# Fitting an antibody to the acidic face of Imm1

The surface this antibody covers on Imm1, an immunity protein from an unclassified Streptomyces, is a mix of short strands and loops. It is rich in aspartate and glutamate, with aromatic and aliphatic side chains scattered among the acids, and it takes in the C-terminal tail of the modelled chain. The binder is an Fv, a pair of heavy and light variable domains.

Target sequence: MSGQHDRNCAVVYSLDRPTMPSGYRDHELAVGVDRVAQVGALTLALDDGYVSKGSIDRGIGEYMLLGHVREFMPGSEIPIELVRQAVKEFLGNGGEIPTCIEWQEEEF

Starting Fv: VH: EVQLVESGGALVQPGRSLRLSCAASGFTFSNSSMHWVRQAPGKGLEWVSGINALGRPMGYADSVKGRFTISRDNAKNSLYLQVNSLRAEDTALYYCVKGYYISLLDPSIPLDSDYWGQGTLVTVSS VL: DIVMTQFPLSLPVTPGEPASISCRSSQSLLNSKGYNRLDWYLQKPGQSPQLLIYLASNRASGVPDRFSGSGSGTDFTLKISRVEAEDVGVYYCMQSLDDYTFGQGTRLEIK

Predicted structure:
Amino acid sequence: MSGQHDRNCAVVYSLDRPTMPSGYRDHELAVGVDRVAQVGALTLALDDGYVSKGSIDRGIGEYMLLGHVREFMPGSEIPIELVRQAVKEFLGNGGEIPTCIEWQEEEF
Amino acid sequence: EVQLVESGGALVQPGRSLRLSCAASGFTFSNSSMHWVRQAPGKGLEWVSGINALGRPMGYADSVKGRFTISRDNAKNSLYLQVNSLRAEDTALYYCVKGYYISLLDPSIPLDSDYWGQGTLVTVSS
Amino acid sequence: DIVMTQFPLSLPVTPGEPASISCRSSQSLLNSKGYNRLDWYLQKPGQSPQLLIYLASNRASGVPDRFSGSGSGTDFTLKISRVEAEDVGVYYCMQSLDDYTFGQGTRLEIK
């Protein structure tokens, strides 16, 4: 019954940056992957919110994060290969915004 | 340690132009929204413009639209403000300001202090 | 532009007593996510401004709990439960819903 858990989400942090004095990271990258549809989506929380910009529109993307639903805005889904490339870039550049995909502003 | 160092302020005649710069260090500049805020001598604060992490201007105050242009160079960790057609009312201390992080999971998690530079003074006088 | 109006413009206070500063916007600051895009700043004498309160009611890290923000929509209040000498300065509200606009400032002084 693999299809019912095909939309998964994880939160990714770069360990190359120090934590803020509050003890929290200054960034969060949420990564949604749908292996059946071969798409995913990314939200990057910084001092403002950013989400992947894609042409795939399946409405609100609901992805499972640690047993809870995480929502991605309509039009945020991109091919899974670009999701993988963006995560690799993020981890390899010390947590800077990946340039291999397009981003759009998401109001906080 | 976050540092923001503004430069390029000068005493100039009306109608002239300047380029203000802000050198940033101690944080991931490319991830930050950046702003210019000015304060005329003895007066309050006026937001001038902002630019997000994608390099897109967030807007301009009505008093400067069409005359000022915000930009950034992430390779140089630098924020810029091109100030054209300067008027006496543009006389002010210009601050470089770093945006503050807000948690995706819980916006009520305490933010660190914001960071403001010391400012660069632009004086427009005959 | 959204107009931000502060009251009072000058606020002499006795140390140890409470203080209250009001800020009104010309239109609602409540965004589509349910957050009020209203921040409070303090500029101490001779210093650059510093953030006190964000999103109407959240204290920035390191800000003492005697500072509190409240309000929604168009009307917002900053309260200091017990004013201390170090609280002297000019307080600004700022909206970040559409561009960014500061209020005129409220000068808090010890009398």

All the structures and binding outcomes here come from calculation, and none has been measured. Antibody residues carry H: or L: and are numbered sequentially along each chain, without an antibody numbering scheme. Residues with no prefix belong to the target. Each variant is built on the current lead, the best design so far, and compared with it.

## CDR-H2 and the rim of the site

With H:L54W, predicted affinity decreases sharply. H:Leu54, in CDR-H2, rests against two target aromatics, Tyr50 and Trp103. Tryptophan might seem a natural partner for them, but the variant yields no reliable bound structure. The likely problem is size: a rigid double ring may not fit where a compact, branched leucine does.

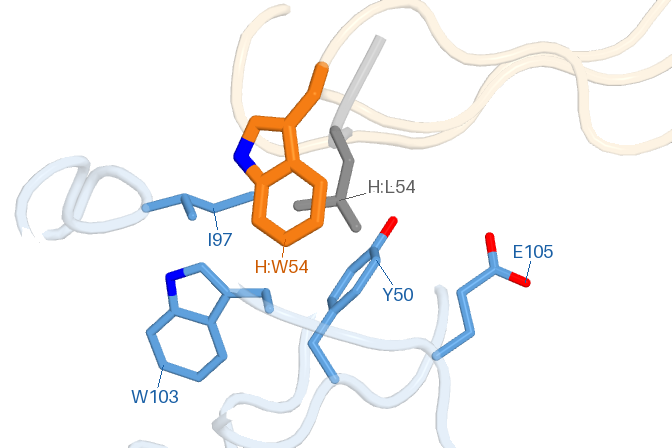
H:L54W beside Tyr50, Ile97, Trp103 and Glu105, with the old side chain in gray, the new one in orange and target residues in blue. Dashes in these pictures mark polar contacts in a single prediction; the text goes by what most predictions agree on, which may be fewer bonds.

L:S32D leaves computed binding about where it was. Neither serine nor aspartate makes a lasting contact with the target from this CDR-L1 position, so the added charge probably sits too far out to matter.

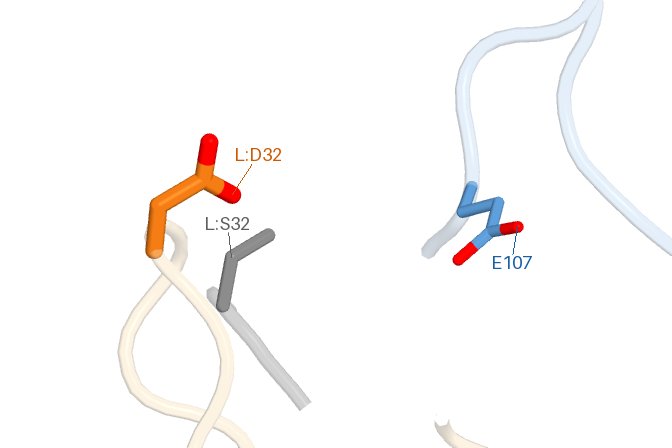
L:S32D, shown with Glu107 of the target.

The calculation is likewise indifferent to H:T28I. In CDR-H1, H:Thr28 hydrogen bonds to Arg17 and lies against both Arg17 and Glu96. Isoleucine keeps the packing and gives up the bond, while H:Leu54 picks up Gln104 and H:Leu104 picks up Ala30. Either the bond is worth little or the new packing offsets it. The starting design remains the current lead.

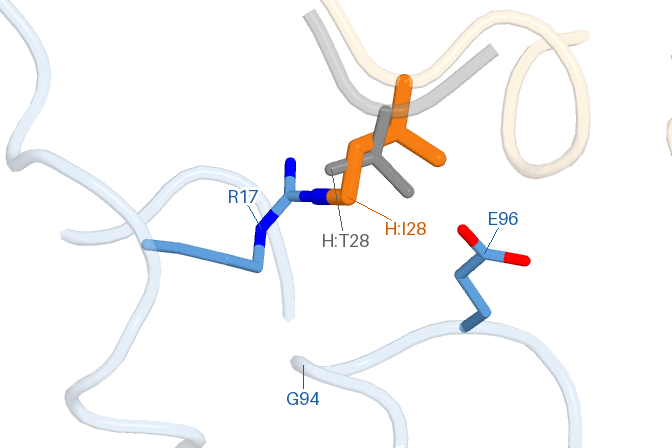
H:T28I near Arg17, Gly94 and Glu96.

## Around Asp47 and Phe108

Predicted affinity increases with H:D112N/L:Y35N. In CDR-H3, H:Asp112 touches Met20 and Pro21 and hydrogen bonds to the Ser22 backbone. The asparagine instead sits against Asp47, bonding to it and to the Leu46 backbone. In CDR-L1, L:Tyr35 leans on Phe108, whereas L:Asn35 hydrogen bonds to that residue's backbone.

CDR-H1 shifts too. Its bonds to Gly95, Glu96 and Ile97 give way to backbone bonds from H:Asn31 to Asp48 and Tyr50, and H:Ser32 settles against Asp47. Replacing a carboxylate with an amide that can donate hydrogen bonds makes sense on an acidic surface, though the two mutations cannot be credited separately. Both carry forward in the new lead.

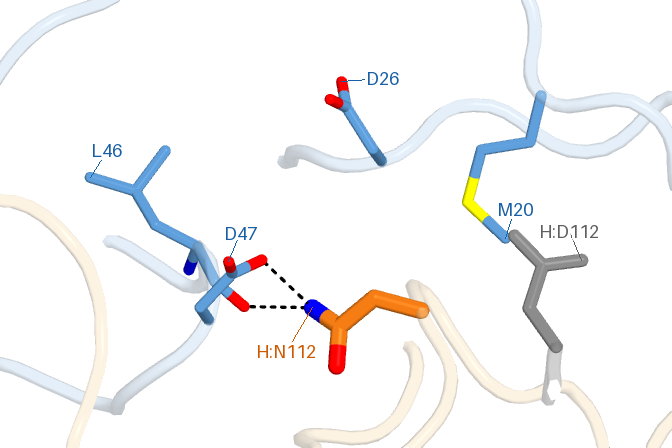
H:D112N with Met20, Asp26, Leu46 and Asp47, the old binder laid onto the new pose.

H:S32D/H:S33T is strongly disfavored by the calculation. In the current lead, H:Ser32 contacts Asp47, and H:Ser33 grazes Asp47 and Asp48. The variant has no dependable binding mode. An aspartate beside two target aspartates is a plausible source of repulsion, but threonine's extra methyl group could also crowd the loop.

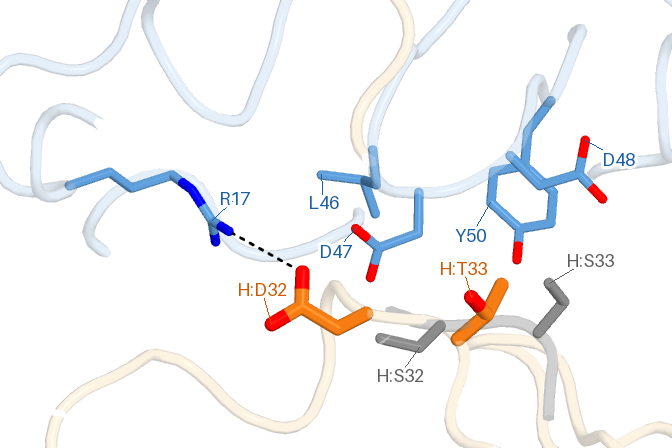
H:S32D/H:S33T near Leu46, Asp47, Asp48 and Tyr50.

For H:S30D/H:Y100Q/H:I102R/H:N112H, computed binding goes down steeply. H:Ser30 only brushes Tyr50 and Ile97, but H:Tyr100 and H:Ile102 both sit against Phe108, and H:Asn112 bonds to Leu46 and Asp47. The variant cannot be placed on the target with confidence. Turning two of Phe108's hydrophobic partners polar is a reasonable suspect, although any of the mutations could contribute.

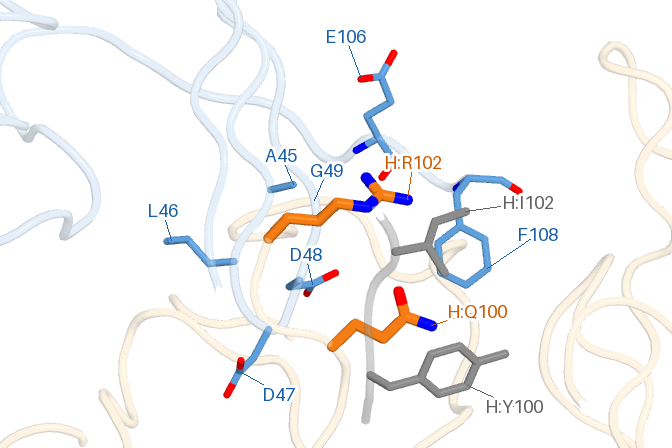
H:I102R and H:Y100Q near Asp47, Asp48, Glu106 and Phe108, the variant laid onto the earlier design's pose.

## The tip of CDR-H3 and the supporting loops

H:L104F lowers predicted affinity. H:Leu104 hydrogen bonds to Glu28 through its backbone and nestles among Glu28, Thr43, Ala45 and Arg70. Phenylalanine keeps all of this and also reaches Leu44. The contacts do not explain the decline, and touching more of the target is evidently no guarantee of a gain.

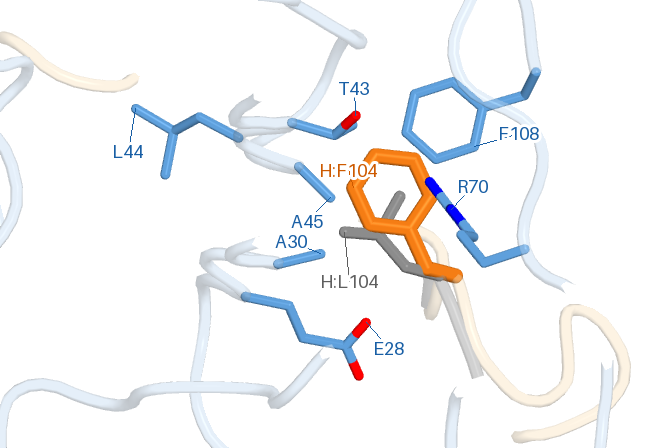
H:L104F among Glu28, Thr43, Leu44, Ala45 and Arg70.

The combination H:K98E/H:Y100E/H:Y101F/L:L55F brings a large decrease in predicted affinity. In the current lead, H:Lys98 forms a salt bridge with Asp47. H:Tyr100 and L:Leu55, in CDR-L2, flank Phe108. H:Tyr101 lies along Ala45, Asp47, Asp48, Gly49 and Phe108 and bonds to the Glu106 backbone.

No convincing complex emerges for the variant. Reversing the charge opposite Asp47 and adding another glutamate nearby probably creates repulsion, but this result cannot judge any one mutation alone.

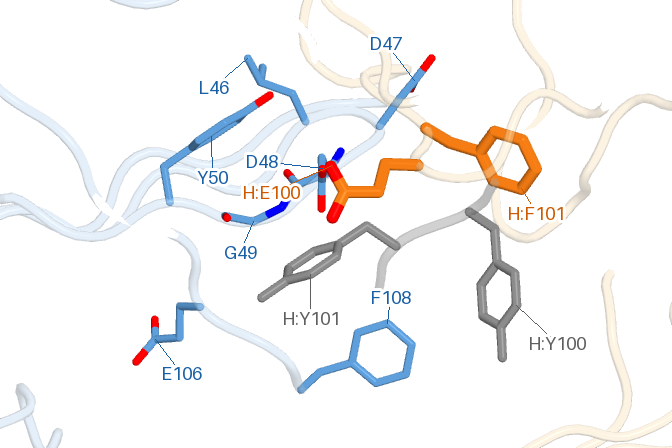
H:Y101F and H:Y100E near Asp47, Asp48, Glu106 and Phe108, the variant laid onto the earlier design's pose.

Computed binding goes down with H:L104F/L:R37K. The phenylalanine preserves the leucine's contacts and this time adds Ala30. In CDR-L1, lysine retains the hydrogen bond from L:Arg37 to the Phe108 backbone but loses its packing there. H:Asn52, H:Leu54 and H:Arg56 also stop nestling against Glu105. Since H:L104F is disfavored by itself in this lead, the lysine need not be responsible.

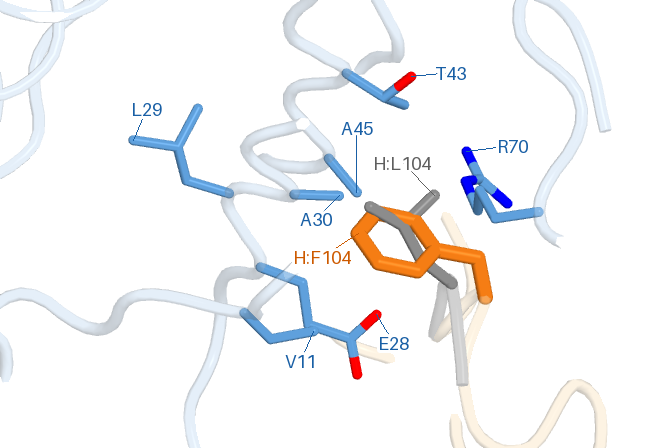
H:L104F, from the variant that also carries L:R37K, with Glu28, Ala30, Thr43, Ala45 and Arg70.

H:S30W is heavily disfavored by the calculation. The serine makes only glancing contact with Tyr50 and Ile97, and tryptophan does no more than skim Glu96 and Ile97. Meanwhile H:Leu54 and H:Arg56 lose their packing with Glu105, and L:Arg37 loses its bond to Phe108. The large ring seems to unsettle the wider interface without finding a pocket of its own.

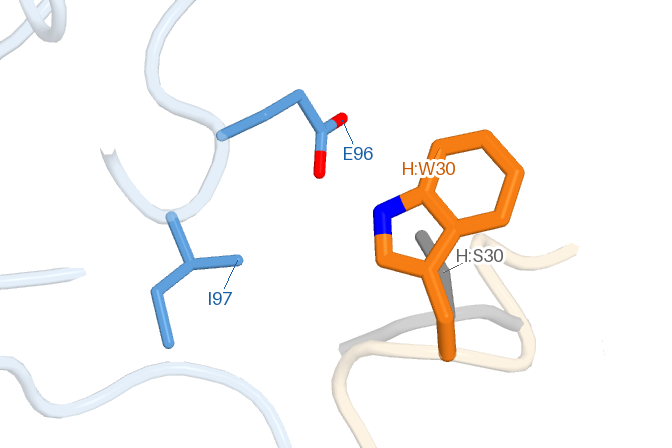
H:S30W next to Glu96 and Ile97.

## CDR-H3 from Met20 to Phe108

Predicted affinity decreases with H:K98H/H:Y101N. The salt bridge from H:Lys98 to Asp47 becomes a hydrogen bond from histidine, which is shorter and usually uncharged. The broad contact of H:Tyr101 shrinks to an asparagine that touches Leu46 and Asp47 and bonds to the Asp26 backbone.

H:Thr28 regains Arg17 and Glu96, but H:Asn31 and H:Ser32 lose their contacts with Asp47, Asp48 and Tyr50. The missing charge, the missing ring or both could account for the result.

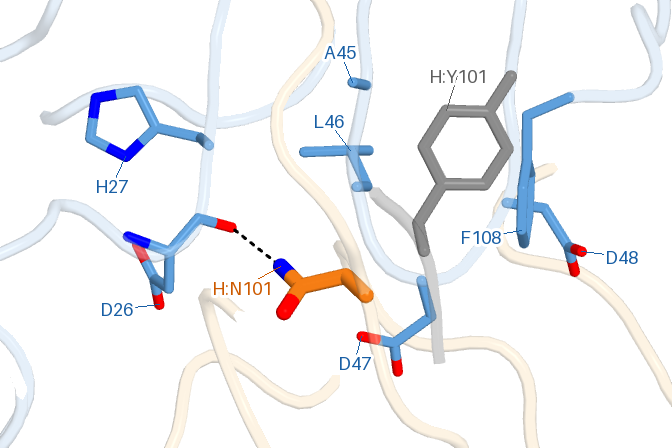
H:Y101N near Asp26, Leu46, Asp47 and Phe108.

On its own, H:Y101F is favored by the calculation. Phenylalanine covers the same residues as the tyrosine, Ala45, Asp47, Asp48, Gly49 and Phe108, without the hydrogen bond to the Glu106 backbone. H:Leu104 gains a backbone bond to Arg70 and a contact with Phe108, while H:Asn52 eases away from Glu105 and H:Leu111 from His27 and Glu28.

The ring appears to be the useful part, and the hydroxyl may cost more to strip of water than its bond repays. This also suggests that the earlier variant containing H:Y101F suffered from its other mutations. H:Phe101 joins the current lead.

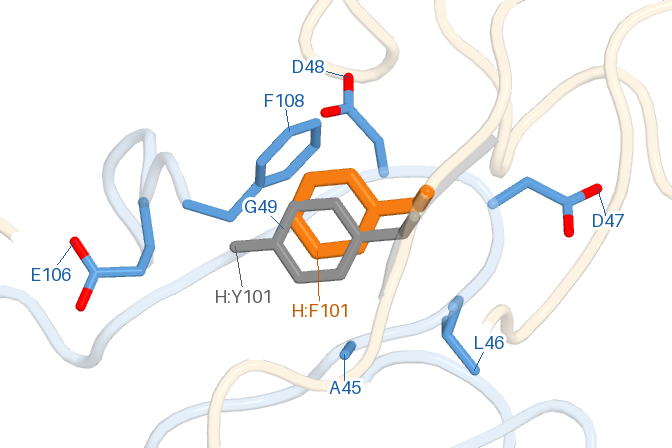
H:Y101F alongside Ala45, Asp47, Asp48, Gly49, Glu106 and Phe108.

Computed binding goes up with H:L111R, which is also kept. H:Leu111 touches Asp26 and Ala45, whereas the arginine lies against Met20 and Tyr24, and H:Leu104 recovers a contact with Glu28. No salt bridge appears. Arginine's long chain and flat guanidinium group can pair well with methionine and aromatic rings, and its charge may suit the generally acidic surroundings.

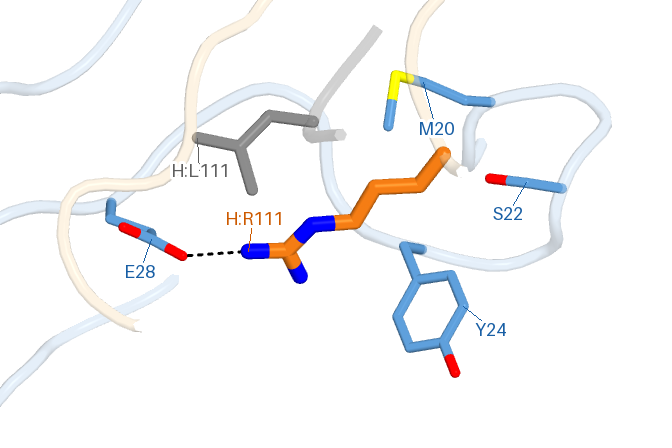
H:L111R with Met20, Ser22, Tyr24 and Glu28, the old binder laid onto the new pose.

In this new background, H:L104F leaves predicted affinity essentially unchanged. The backbone bond to Glu28 persists, as do contacts with Ala45 and Phe108, and the ring trades packing against Glu28 for Thr43 and Arg70. The effect of phenylalanine here seems to depend on its neighbors, but it has not helped in either lead, and leucine stays.

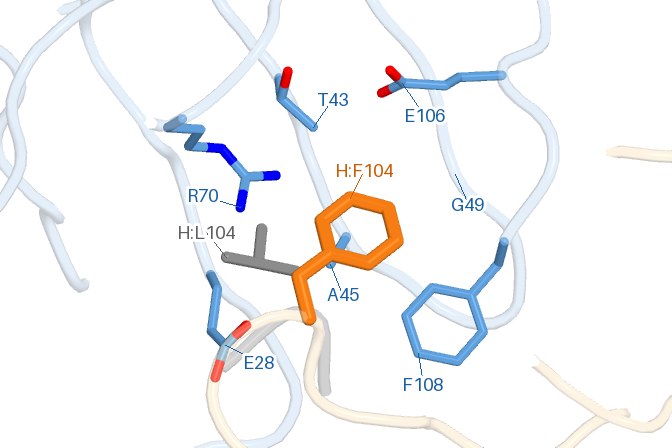
H:L104F among Glu28, Thr43, Ala45, Arg70 and Phe108.

H:N31G/H:L104R/L:R37K/L:L97D increases predicted affinity. H:Asn31, by now back against Leu46 and bonded to the Gly95 and Ile97 backbones, becomes a glycine that just grazes Leu46 and Asp47. H:Arg104 keeps the backbone bond to Glu28 and the contacts with Ala45 and Phe108, though it no longer lies against Glu28. L:Lys37 has only a faint contact with Phe108, where arginine bonded to the backbone. In CDR-L3, L:Leu97 brushes Glu107, and the aspartate makes no consistent contact.

The mutated residues therefore mostly lose interactions, and the gains come elsewhere. H:Pro107 and L:Leu55 close in on Phe108, and L:Lys33 bonds to the Glu107 backbone as L:Asn31 stops resting against that residue. A better seat for the target's tail, or the added positive charge in CDR-H3, might explain the result, but no mutation is isolated. All four carry forward.

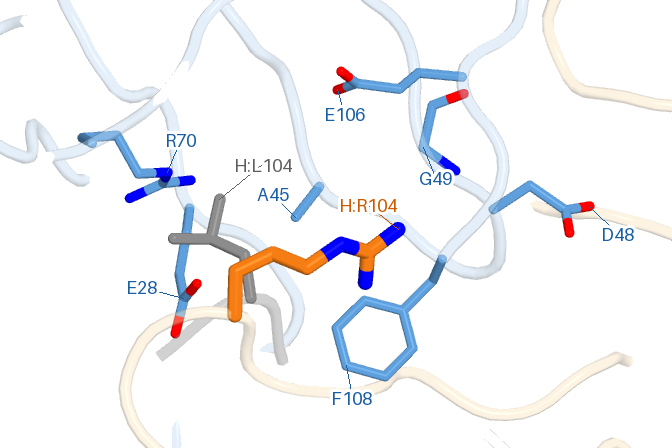
H:L104R near Glu28, Ala45, Arg70, Glu106 and Phe108.

## The assembled interface

That variant is the best design overall, with a confidently modelled interface and predicted affinity far above the start. It carries H:N31G/H:Y101F/H:L104R/H:L111R/H:D112N and L:Y35N/L:R37K/L:L97D.

Final Fv: VH: EVQLVESGGALVQPGRSLRLSCAASGFTFSGSSMHWVRQAPGKGLEWVSGINALGRPMGYADSVKGRFTISRDNAKNSLYLQVNSLRAEDTALYYCVKGYFISRLDPSIPRNSDYWGQGTLVTVSS VL: DIVMTQFPLSLPVTPGEPASISCRSSQSLLNSKGNNKLDWYLQKPGQSPQLLIYLASNRASGVPDRFSGSGSGTDFTLKISRVEAEDVGVYYCMQSDDDYTFGQGTRLEIK

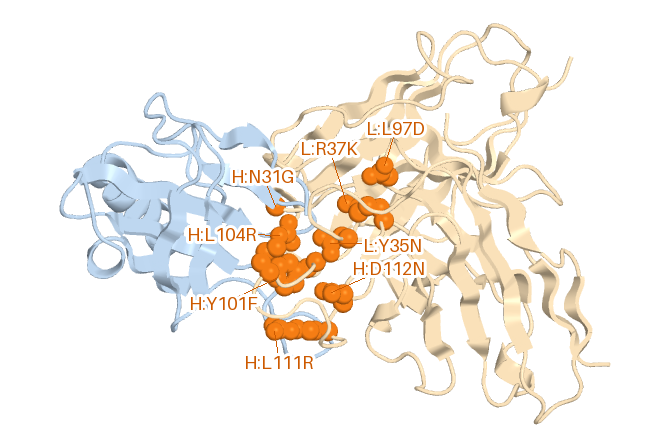
The whole final complex, with the target in pale blue, the binder in pale orange and side chains that differ from the start as orange spheres.

## What Imm1 wants from a binder

The predictions favor a CDR-H3 that combines hydrophobic packing with positive or neutral polar groups. H:101 does best as phenylalanine, which in the final model spans Met20, Asp26, His27, Glu28, Ala45 and Leu46. Its partners shift between models, so the preference for the ring is firmer than its exact placement. Arginine is favored at H:111, against Tyr24. Glu28 takes hydrogen bonds from H:Ser103 and the backbones of H:104 and H:105, with leucine or arginine accommodated at H:104.

The acids are met by H:Lys98 at Asp47, H:Ser33 at Asp47 and Asp48, and H:Asn52 and H:Arg56 at Glu105. Asparagine at H:112 belongs to a favored pair, though it is not a steady contact in the final model. Tyr50 and Trp103 suit the modest bulk of H:Leu54. Phe108 is enclosed by hydrophobic residues, including H:Ile102, H:Pro107 and L:Leu55, while L:Asn31 and L:Asn35 bond to its backbone.

The calculations argue against tryptophan at H:30 or H:54 and find no benefit in phenylalanine at H:104. More tentatively, because these changes come only in combinations, they discourage new acids near Asp47 and Asp48, loss of the charge at H:98 or the ring at H:101, and polar replacements for H:Tyr100 and H:Ile102 beside Phe108.